The target is a YchJ family protein from Actinomycetes, possibly a single domain of it.

Target sequence: MDTAAPRDDDAPCPCGRGGSFGALTFARCCGRWTGPGAPPAPDAESLMRSRYSAYVRGDGTHVTATWDPLTRPGDLDLDGGPQWLGLQVLDAGDDGVEQGHAAAHVEFVATYRGADGRVHRMHERSRFTRRGERWFYVDGDVT

Starting minibinder sequence: SKEEIIKELKEELKEVEKIKEYYYKKMEKMKGFFAELQKYEKKLRVLYKRKKYLEEEIKKLEEQ

Co-folded model of the target and the binder:
């Protein structure tokens, strides 16, 4: 029997971004850019954080909608994945115009508990392009 | 025989470890997709459950 769980929207944002007085809630952070009618994320870092939060929350719609159509996988199944434990953004920046589109990168470490029961880190330098007013994830280099 | 059963379980355990290694190698070459990590970790979870089962069965037979 389940008791009522706290709303995800009022919990600290999974991405860990802080405000002046501590961690931001999902609603005031990644939730601003997530869901029907949400405005575009203002930069690649905000988009990347919203995608991480979507993986944590199992929101495949947001993950798919924010993926560059040219690199997006054909299917996406977020069930049964790892337990995400945290995100640390190491660097973010504009990379000018690449192949006719504004480009940016975000470098981060995501921490998760794997199937082996151990804590692992995934380090990635992700690439993003802007199409119109919206940023899209393209791909990245994992190390 | 018990010895034959243990041998067969140990061979299956070797195959489980080989498949686990395959997925870990795929994870090393991921091109920046949380989705790929999610997929491989799901497959690894199944393999770790099988590994645990095989190891427990081998231990029981060896302790008889």
């Amino acid at each position: 029997m389940d008791t009522a769980a706290p709303r995800d929207d009022d919990a600290p944002c999974p991405c860990g971004r802080g405000g002046s007085f501590g961690a931001l809630t999902f609603a005031r952070c990644c939730g601003r850019w997530t869901g029907p009618g949400a405005p575009p994320a203002p930069d690649a870092e905000s988009l990347m954080r919203s995608r991480y939060s979507a993986y944590v929350r199992g929101d495949g719609t947001h993950v798919t909608a924010t993926w560059d159509p040219l690199t997006r996988p054909g299917d996406l199944d977020l069930d049964g994945g790892p337990q995400w434990l945290g995100l640390q953004v190491l660097d973010a920046g504009d990379d000018g115009v690449e192949q006719g589109h504004a480009a940016a990168h975000v470098e981060f470490v995501a921490t998760y508990r794997g199937a082996d029961g151990r804590v692992h880190r995934m380090h990635e330098r992700s690439r993003f392009t802007r199409r119109g007013e919206r940023w899209f994830y393209v791909d990245g280099d994992v190390t | 025989s018990k010895e034959e059963i243990i041998k067969e379980l140990k061979e299956e355990l070797k195959e489980v470890e080989k498949i686990k290694e395959y997925y870990y190698k795929k994870m090393e070459k991921m091109k920046g997709f949380f989705a790929e990590l999610q997929k491989y970790e799901k497959k690894l979870r199944v393999l770790y459950k099988r590994k645990k089962y095989l190891e427990e069965e081998i231990k029981k037979l060896e302790e008889q």

All structures and binding effects described here were predicted by computation and are not experimental findings.

Round 1 made the substitutions M30A/R45A, which were computed to be neutral relative to the starting design, so it remained the parent, the design to beat. In the binder's loop, Met30 had rested against target Val142, which alanine only grazed. On the binder's second helix, Arg45 had hydrogen-bonded to the backbone of target Gly80 and Gly81, and alanine gave up those bonds. Neither side chain appeared essential in this design.

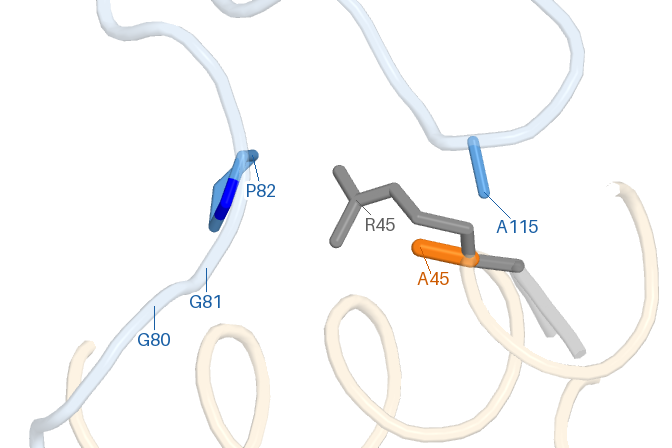
R45A near target Gly80, Gly81, Pro82 and Ala115, with the old side chain in gray, the new one in orange and target residues in blue. The close-ups each come from a single predicted structure, whose polar contacts are dashed; the text goes by what most predictions agree on, which may be fewer bonds.

In round 2, Y24I was computed to be unfavorable and was dropped. Tyr24, on the binder's first helix, had only brushed target Asp116, and isoleucine made no lasting contact. So small a loss hardly explained the result; the ring may also have helped hold the binder's helices together.

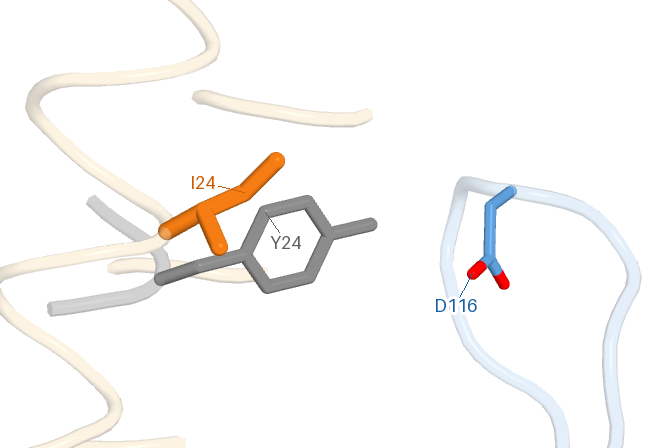
Y24I with target Asp116.

Round 3 tested L44R, computed to be strongly unfavorable. Leu44, on the binder's second helix, had lain just within reach of target Ala115. The arginine variant could not be placed reliably on the target and was discarded. One possibility is that leucine supported the binder's own hydrophobic core, where a charge would be costly.

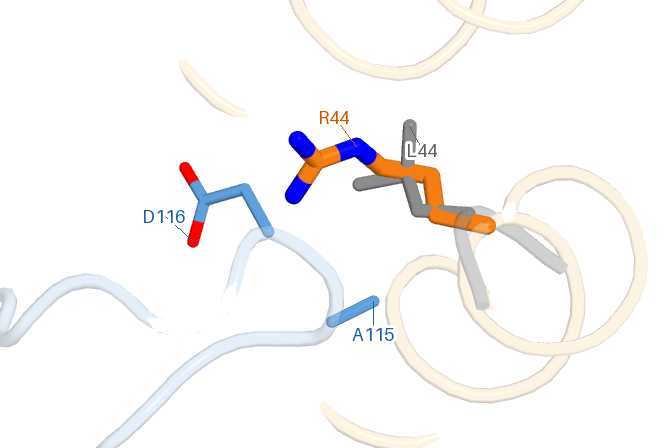
L44R with target Ala115 and Asp116.

R45W, in round 4, was computed to make no real difference, and the parent stood. Tryptophan gave up the hydrogen bonds from binder Arg45 to target Gly80 and Gly81 and leaned against target Ala115 instead. As in round 1, those bonds seemed dispensable.

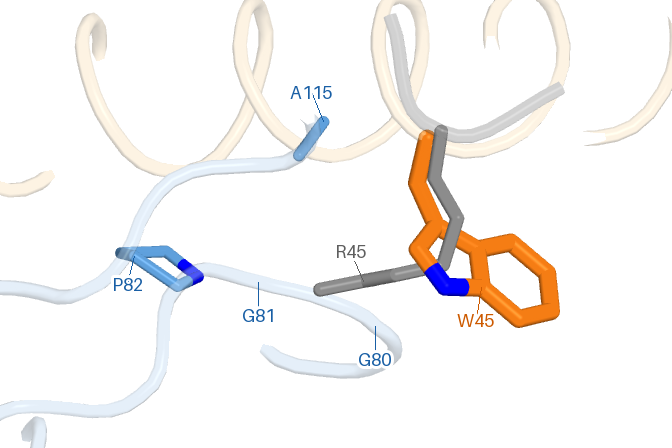
R45W with target Gly80, Gly81, Pro82 and Ala115.

Round 5 introduced L37I, which was computed to be neutral and was not kept. On the binder's second helix, both isomers nestled against target Trp84, Tyr112 and Met122, suggesting that this hydrophobic patch accepted either shape. New hydrogen bonds from binder Gln38 to target Trp84 and from binder Glu41 to target Tyr112 brought no net gain.

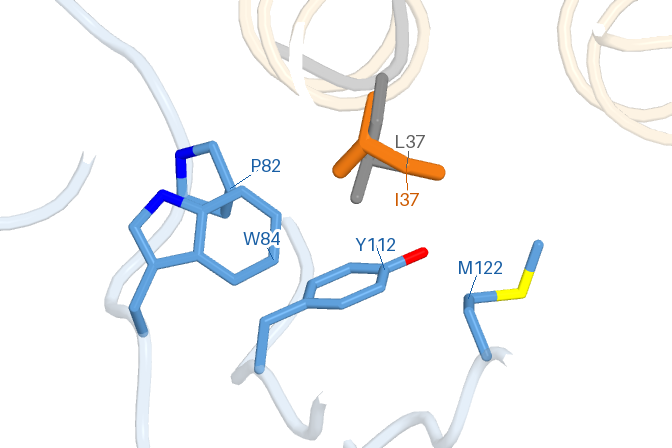
L37I with target Pro82, Trp84, Tyr112 and Met122.

For Q38F in round 6, the computed effect was negligible, leaving the parent unchanged. Binder Gln38 had lain along target Leu78, Gly81 and Pro82 and hydrogen-bonded to the Leu78 backbone. Phenylalanine lost that bond but also reached target Tyr55 and Trp84, so added nonpolar contact may have offset the polar loss.

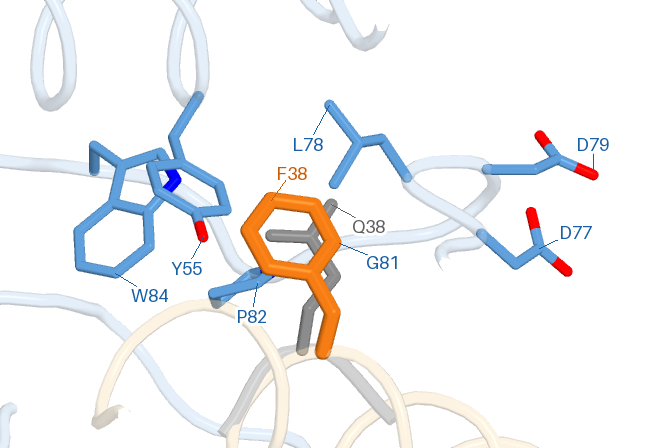
Q38F with target Tyr55, Leu78, Gly81, Pro82 and Trp84.

The round 7 substitution, Y48R, was computed to be unfavorable and was set aside. Farther along the binder's second helix, Tyr48 had covered target Ala115 and Asp116. Although arginine might have been expected to pair with the aspartate, the predicted complex was too uncertain to show any such bridge or to explain the decline.

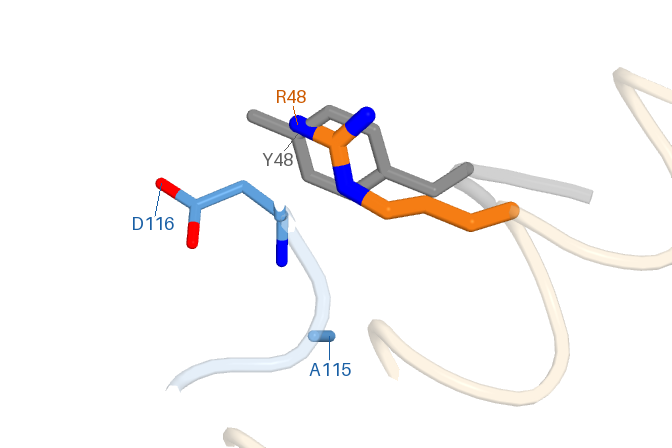
Y48R with target Ala115 and Asp116.

Round 8 tried F33P. It was computed to be favorable and became the parent. At the start of the binder's second helix, Phe33 had only skimmed target Glu124 and Tyr137, whereas proline settled against target Met122, Glu124, Gly140 and Val142. Binder Lys31 gained a salt bridge to target Asp141, and the hydrogen bond from binder Gln38 moved from the target's Leu78 backbone to that of Gly81. Proline suits the first turn of a helix, and its compact, rigid ring probably let the adjoining loop sit closer to the target strands.

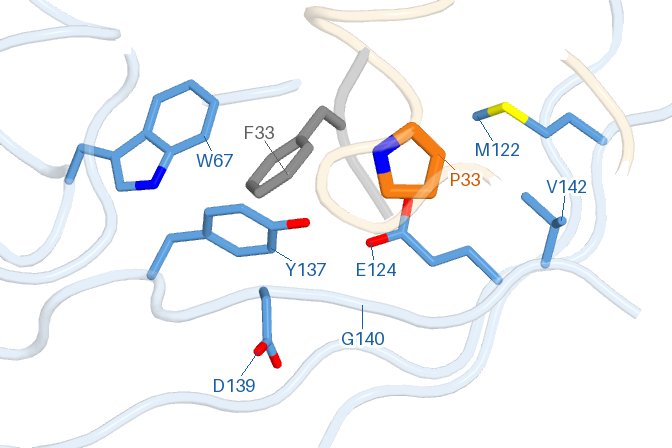
F33P with target Met122, Glu124, Tyr137, Gly140 and Val142.

F34M followed in round 9, was computed to be favorable, and was carried forward alongside F33P. Binder Phe34 had occupied a largely aromatic pocket formed by target Tyr52, Tyr55, Trp84, Phe108, Ala110 and Met122. Methionine kept the aromatic partners but lost Ala110 and Met122. Nearby, binder Ala35 came against target Tyr55, while binder Gln38 lost its bond to target Gly81. With the pocket contacts reduced, the gain presumably came from fit: a flexible sulfur-containing chain can adapt to surrounding rings more easily than a rigid phenyl group.

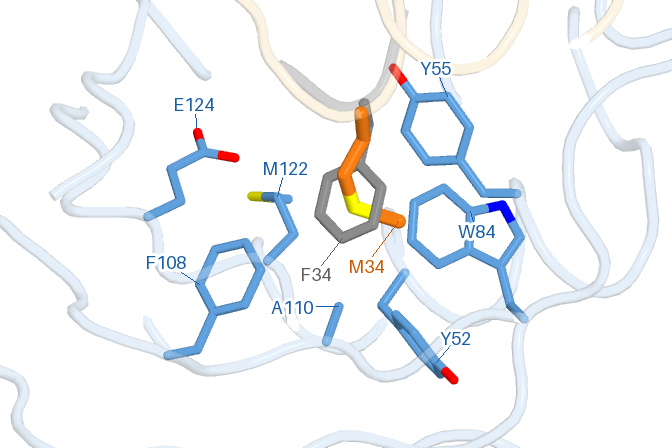
F34M with target Tyr52, Tyr55, Trp84, Phe108, Ala110 and Met122.

In round 10, M30S was computed to be unfavorable, and the parent was retained. Serine lost the contact that binder Met30 had made with target Val142, and binder Pro33 slipped off target Gly140. Alanine had been tolerated here in round 1, alongside R45A, so either a polar group was less welcome or the nonpolar contact mattered more in the newer parent.

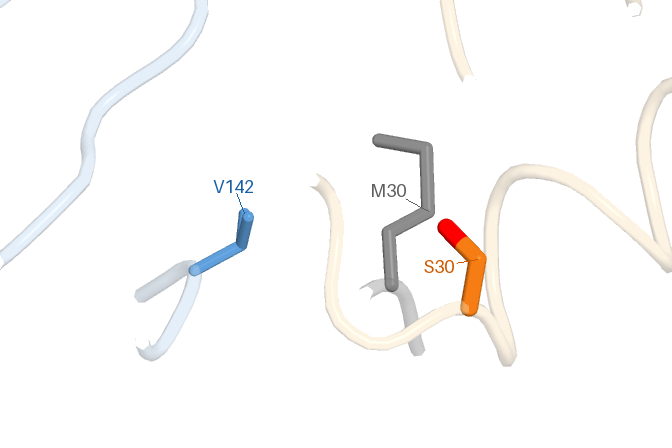
M30S with target Val142.

Round 11 combined L37R/Y48A, a pair computed to be strongly unfavorable and not adopted. Binder Arg37 stayed against target Trp84, Tyr112 and Met122 and added a hydrogen bond to Tyr112. Binder Ala48 lost target Asp116 and scarcely reached Ala115, and binder Met30 came away from target Val142. Placing a charge in a hydrophobic patch was a plausible cause, but the two substitutions could not be separated.

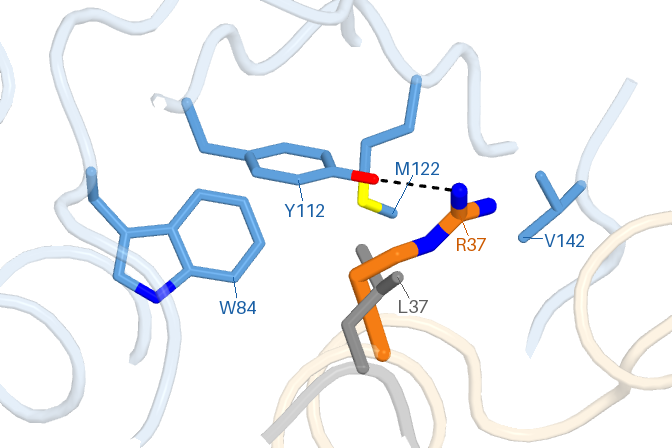
L37R with target Trp84, Tyr112, Met122 and Val142.

L37V, the substitution in round 12, was computed to be unfavorable and was also dropped. Valine still met target Trp84, Tyr112 and Met122, and binder Gln38 even gained hydrogen bonds to target Leu78 and Trp84. Since isoleucine, which is likewise branched near the backbone, had been tolerated in the earlier parent, valine probably fell short by filling the patch less completely.

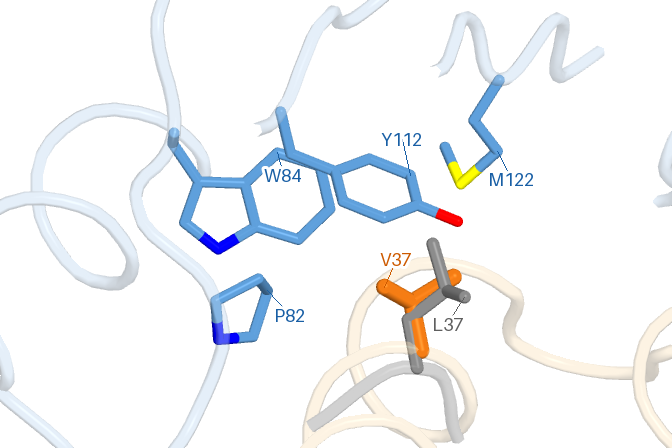
L37V with target Pro82, Trp84, Tyr112 and Met122.

Round 13 paired G32R/Y48G, with a computed outcome level with the parent, which stayed in place. In the binder's loop, Gly32 had made only glancing contact with target Tyr137 and Gly140. Arginine stretched across target Trp67 and hydrogen-bonded to the backbone of target Thr71, while binder Gly48 lost touch with the target altogether. A gain at one site may have masked a loss at the other, or both may have mattered little.

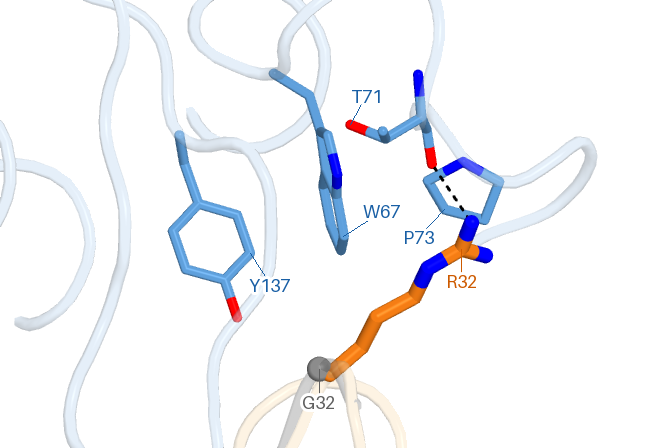
G32R with target Trp67, Thr71, Pro73 and Tyr137.

In round 14, Q38M was computed to be neutral and was not retained. Methionine kept the contacts of binder Gln38 with target Tyr55, Leu78 and Pro82 and added Gly81 and Trp84. As with phenylalanine, covering more of this surface did not improve predicted binding.

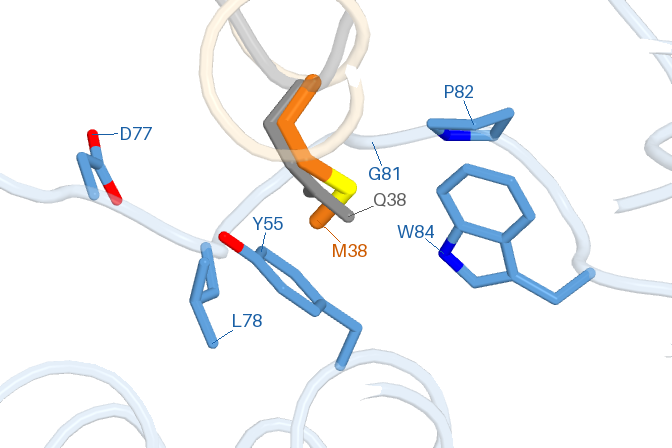
Q38M with target Tyr55, Leu78, Gly81, Pro82 and Trp84.

K51Q was examined in round 15 and had no appreciable computed effect, so the parent continued. Neither side chain at this position on the binder's second helix engaged the target. Contacts gained in the distance, by binder Lys31 with target Asp139 and binder Pro33 with target Asp141, did not shift the balance.

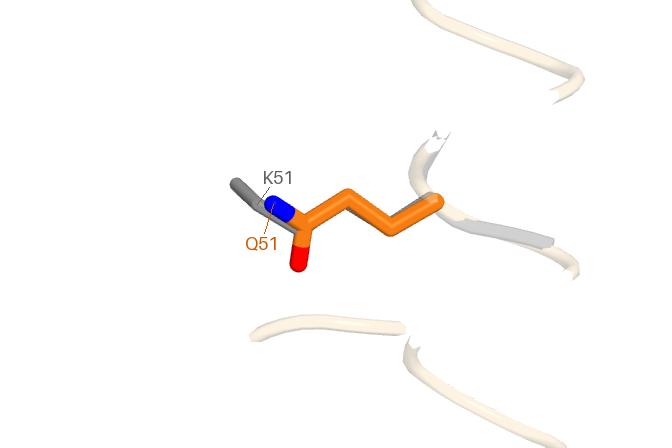
K51Q, with no target residue close enough to be drawn.

Round 16 brought together K18R/G32R, which was computed to be favorable and became the parent. Position 18, on the binder's first helix, stayed clear of the target with either residue. Binder Arg32 again lay against target Trp67, this time without the bond to Thr71, and binder Ala35 lost its close contact with target Tyr55. Arginine's flat, charged end can stack well on a tryptophan ring, making this a plausible source of the gain. However, G32R was never tested alone, and K18R could have contributed through the binder's fold.

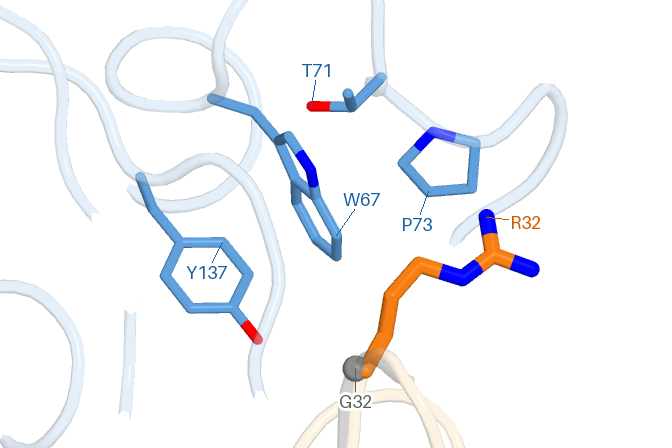
G32R with target Trp67, Thr71, Pro73 and Tyr137.

With M30K in round 17, the change was computed to be strongly unfavorable, and it was discarded. Lysine left target Val142 and only grazed Gly140, while binder Ala35 lost its backbone hydrogen bond to target Tyr55. New bonds from binder Gln38 to target Leu78 and Trp84 did not compensate. Together with the serine result, this suggested that binder position 30 was better left nonpolar.

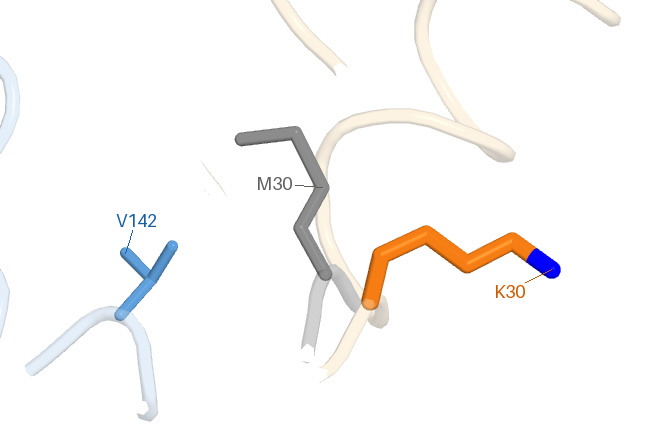
M30K with target Val142.

Round 18 made E28R, computed to be neutral and not carried forward. Near the end of the binder's first helix, glutamate and arginine alike were at the very edge of contact with target Val142, which probably explained why reversing the charge mattered so little.

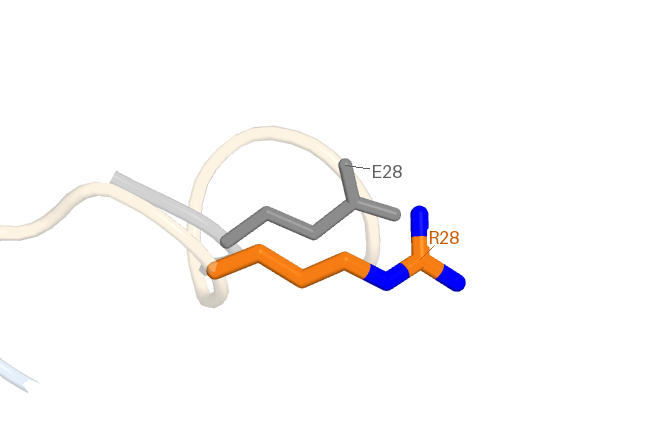
E28R, with no target residue close enough to be drawn.

In round 19, K52N was computed to be neither favorable nor unfavorable, and the parent was kept. Neither lysine nor asparagine at this position on the binder's second helix made a stable contact with the target.

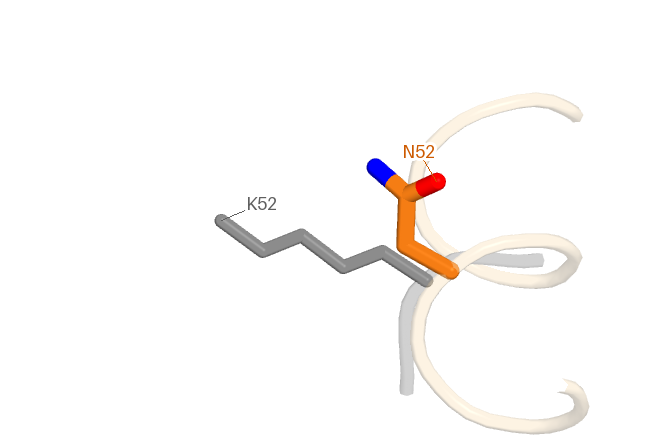
K52N, with no target residue close enough to be drawn.

The best design overall was the parent from round 16, carrying K18R/G32R/F33P/F34M. It was computed to be much more favorable than the starting design, and its interface was predicted with confidence.

Final sequence: SKEEIIKELKEELKEVERIKEYYYKKMEKMKRPMAELQKYEKKLRVLYKRKKYLEEEIKKLEEQ

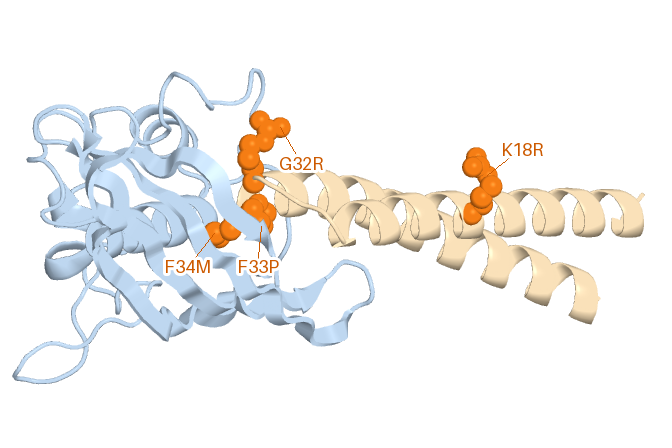
The final complex, with the target in pale blue, the binder in pale orange and the side chains that differ from the start as orange spheres.

The predictions favored an interface built on the binder's loop and the start of its second helix. At its center, binder position 34 did better with methionine than phenylalanine among target Tyr52, Tyr55, Trp84 and Phe108. Position 37 suited a hydrophobic side chain the size of leucine or isoleucine against target Trp84, Tyr112 and Met122. Position 33 favored proline against target Met122, Glu124, Gly140 and Val142, and position 30 a nonpolar residue such as methionine beside that same valine. Arginine at position 32, over target Trp67, belonged to the best design, though its own contribution was not isolated.

Polar contacts surrounded this core: binder Lys31 with target Gly140 and Asp141, the binder Ala35 backbone with target Tyr55, binder Glu41 with the target Ala115 backbone, and binder Lys42 with target Asp77. These binder residues were never varied, so their importance remained untested. Binder positions 28, 38, 45, 51 and 52 tolerated the replacements tried, and extra contacts or hydrogen bonds alone did not reliably improve predicted binding.

The predictions argued against serine or lysine at binder position 30, valine and possibly arginine at 37, and arginine at 44 or 48. They also favored keeping binder Tyr24 and Leu44, even though both made little contact with the target.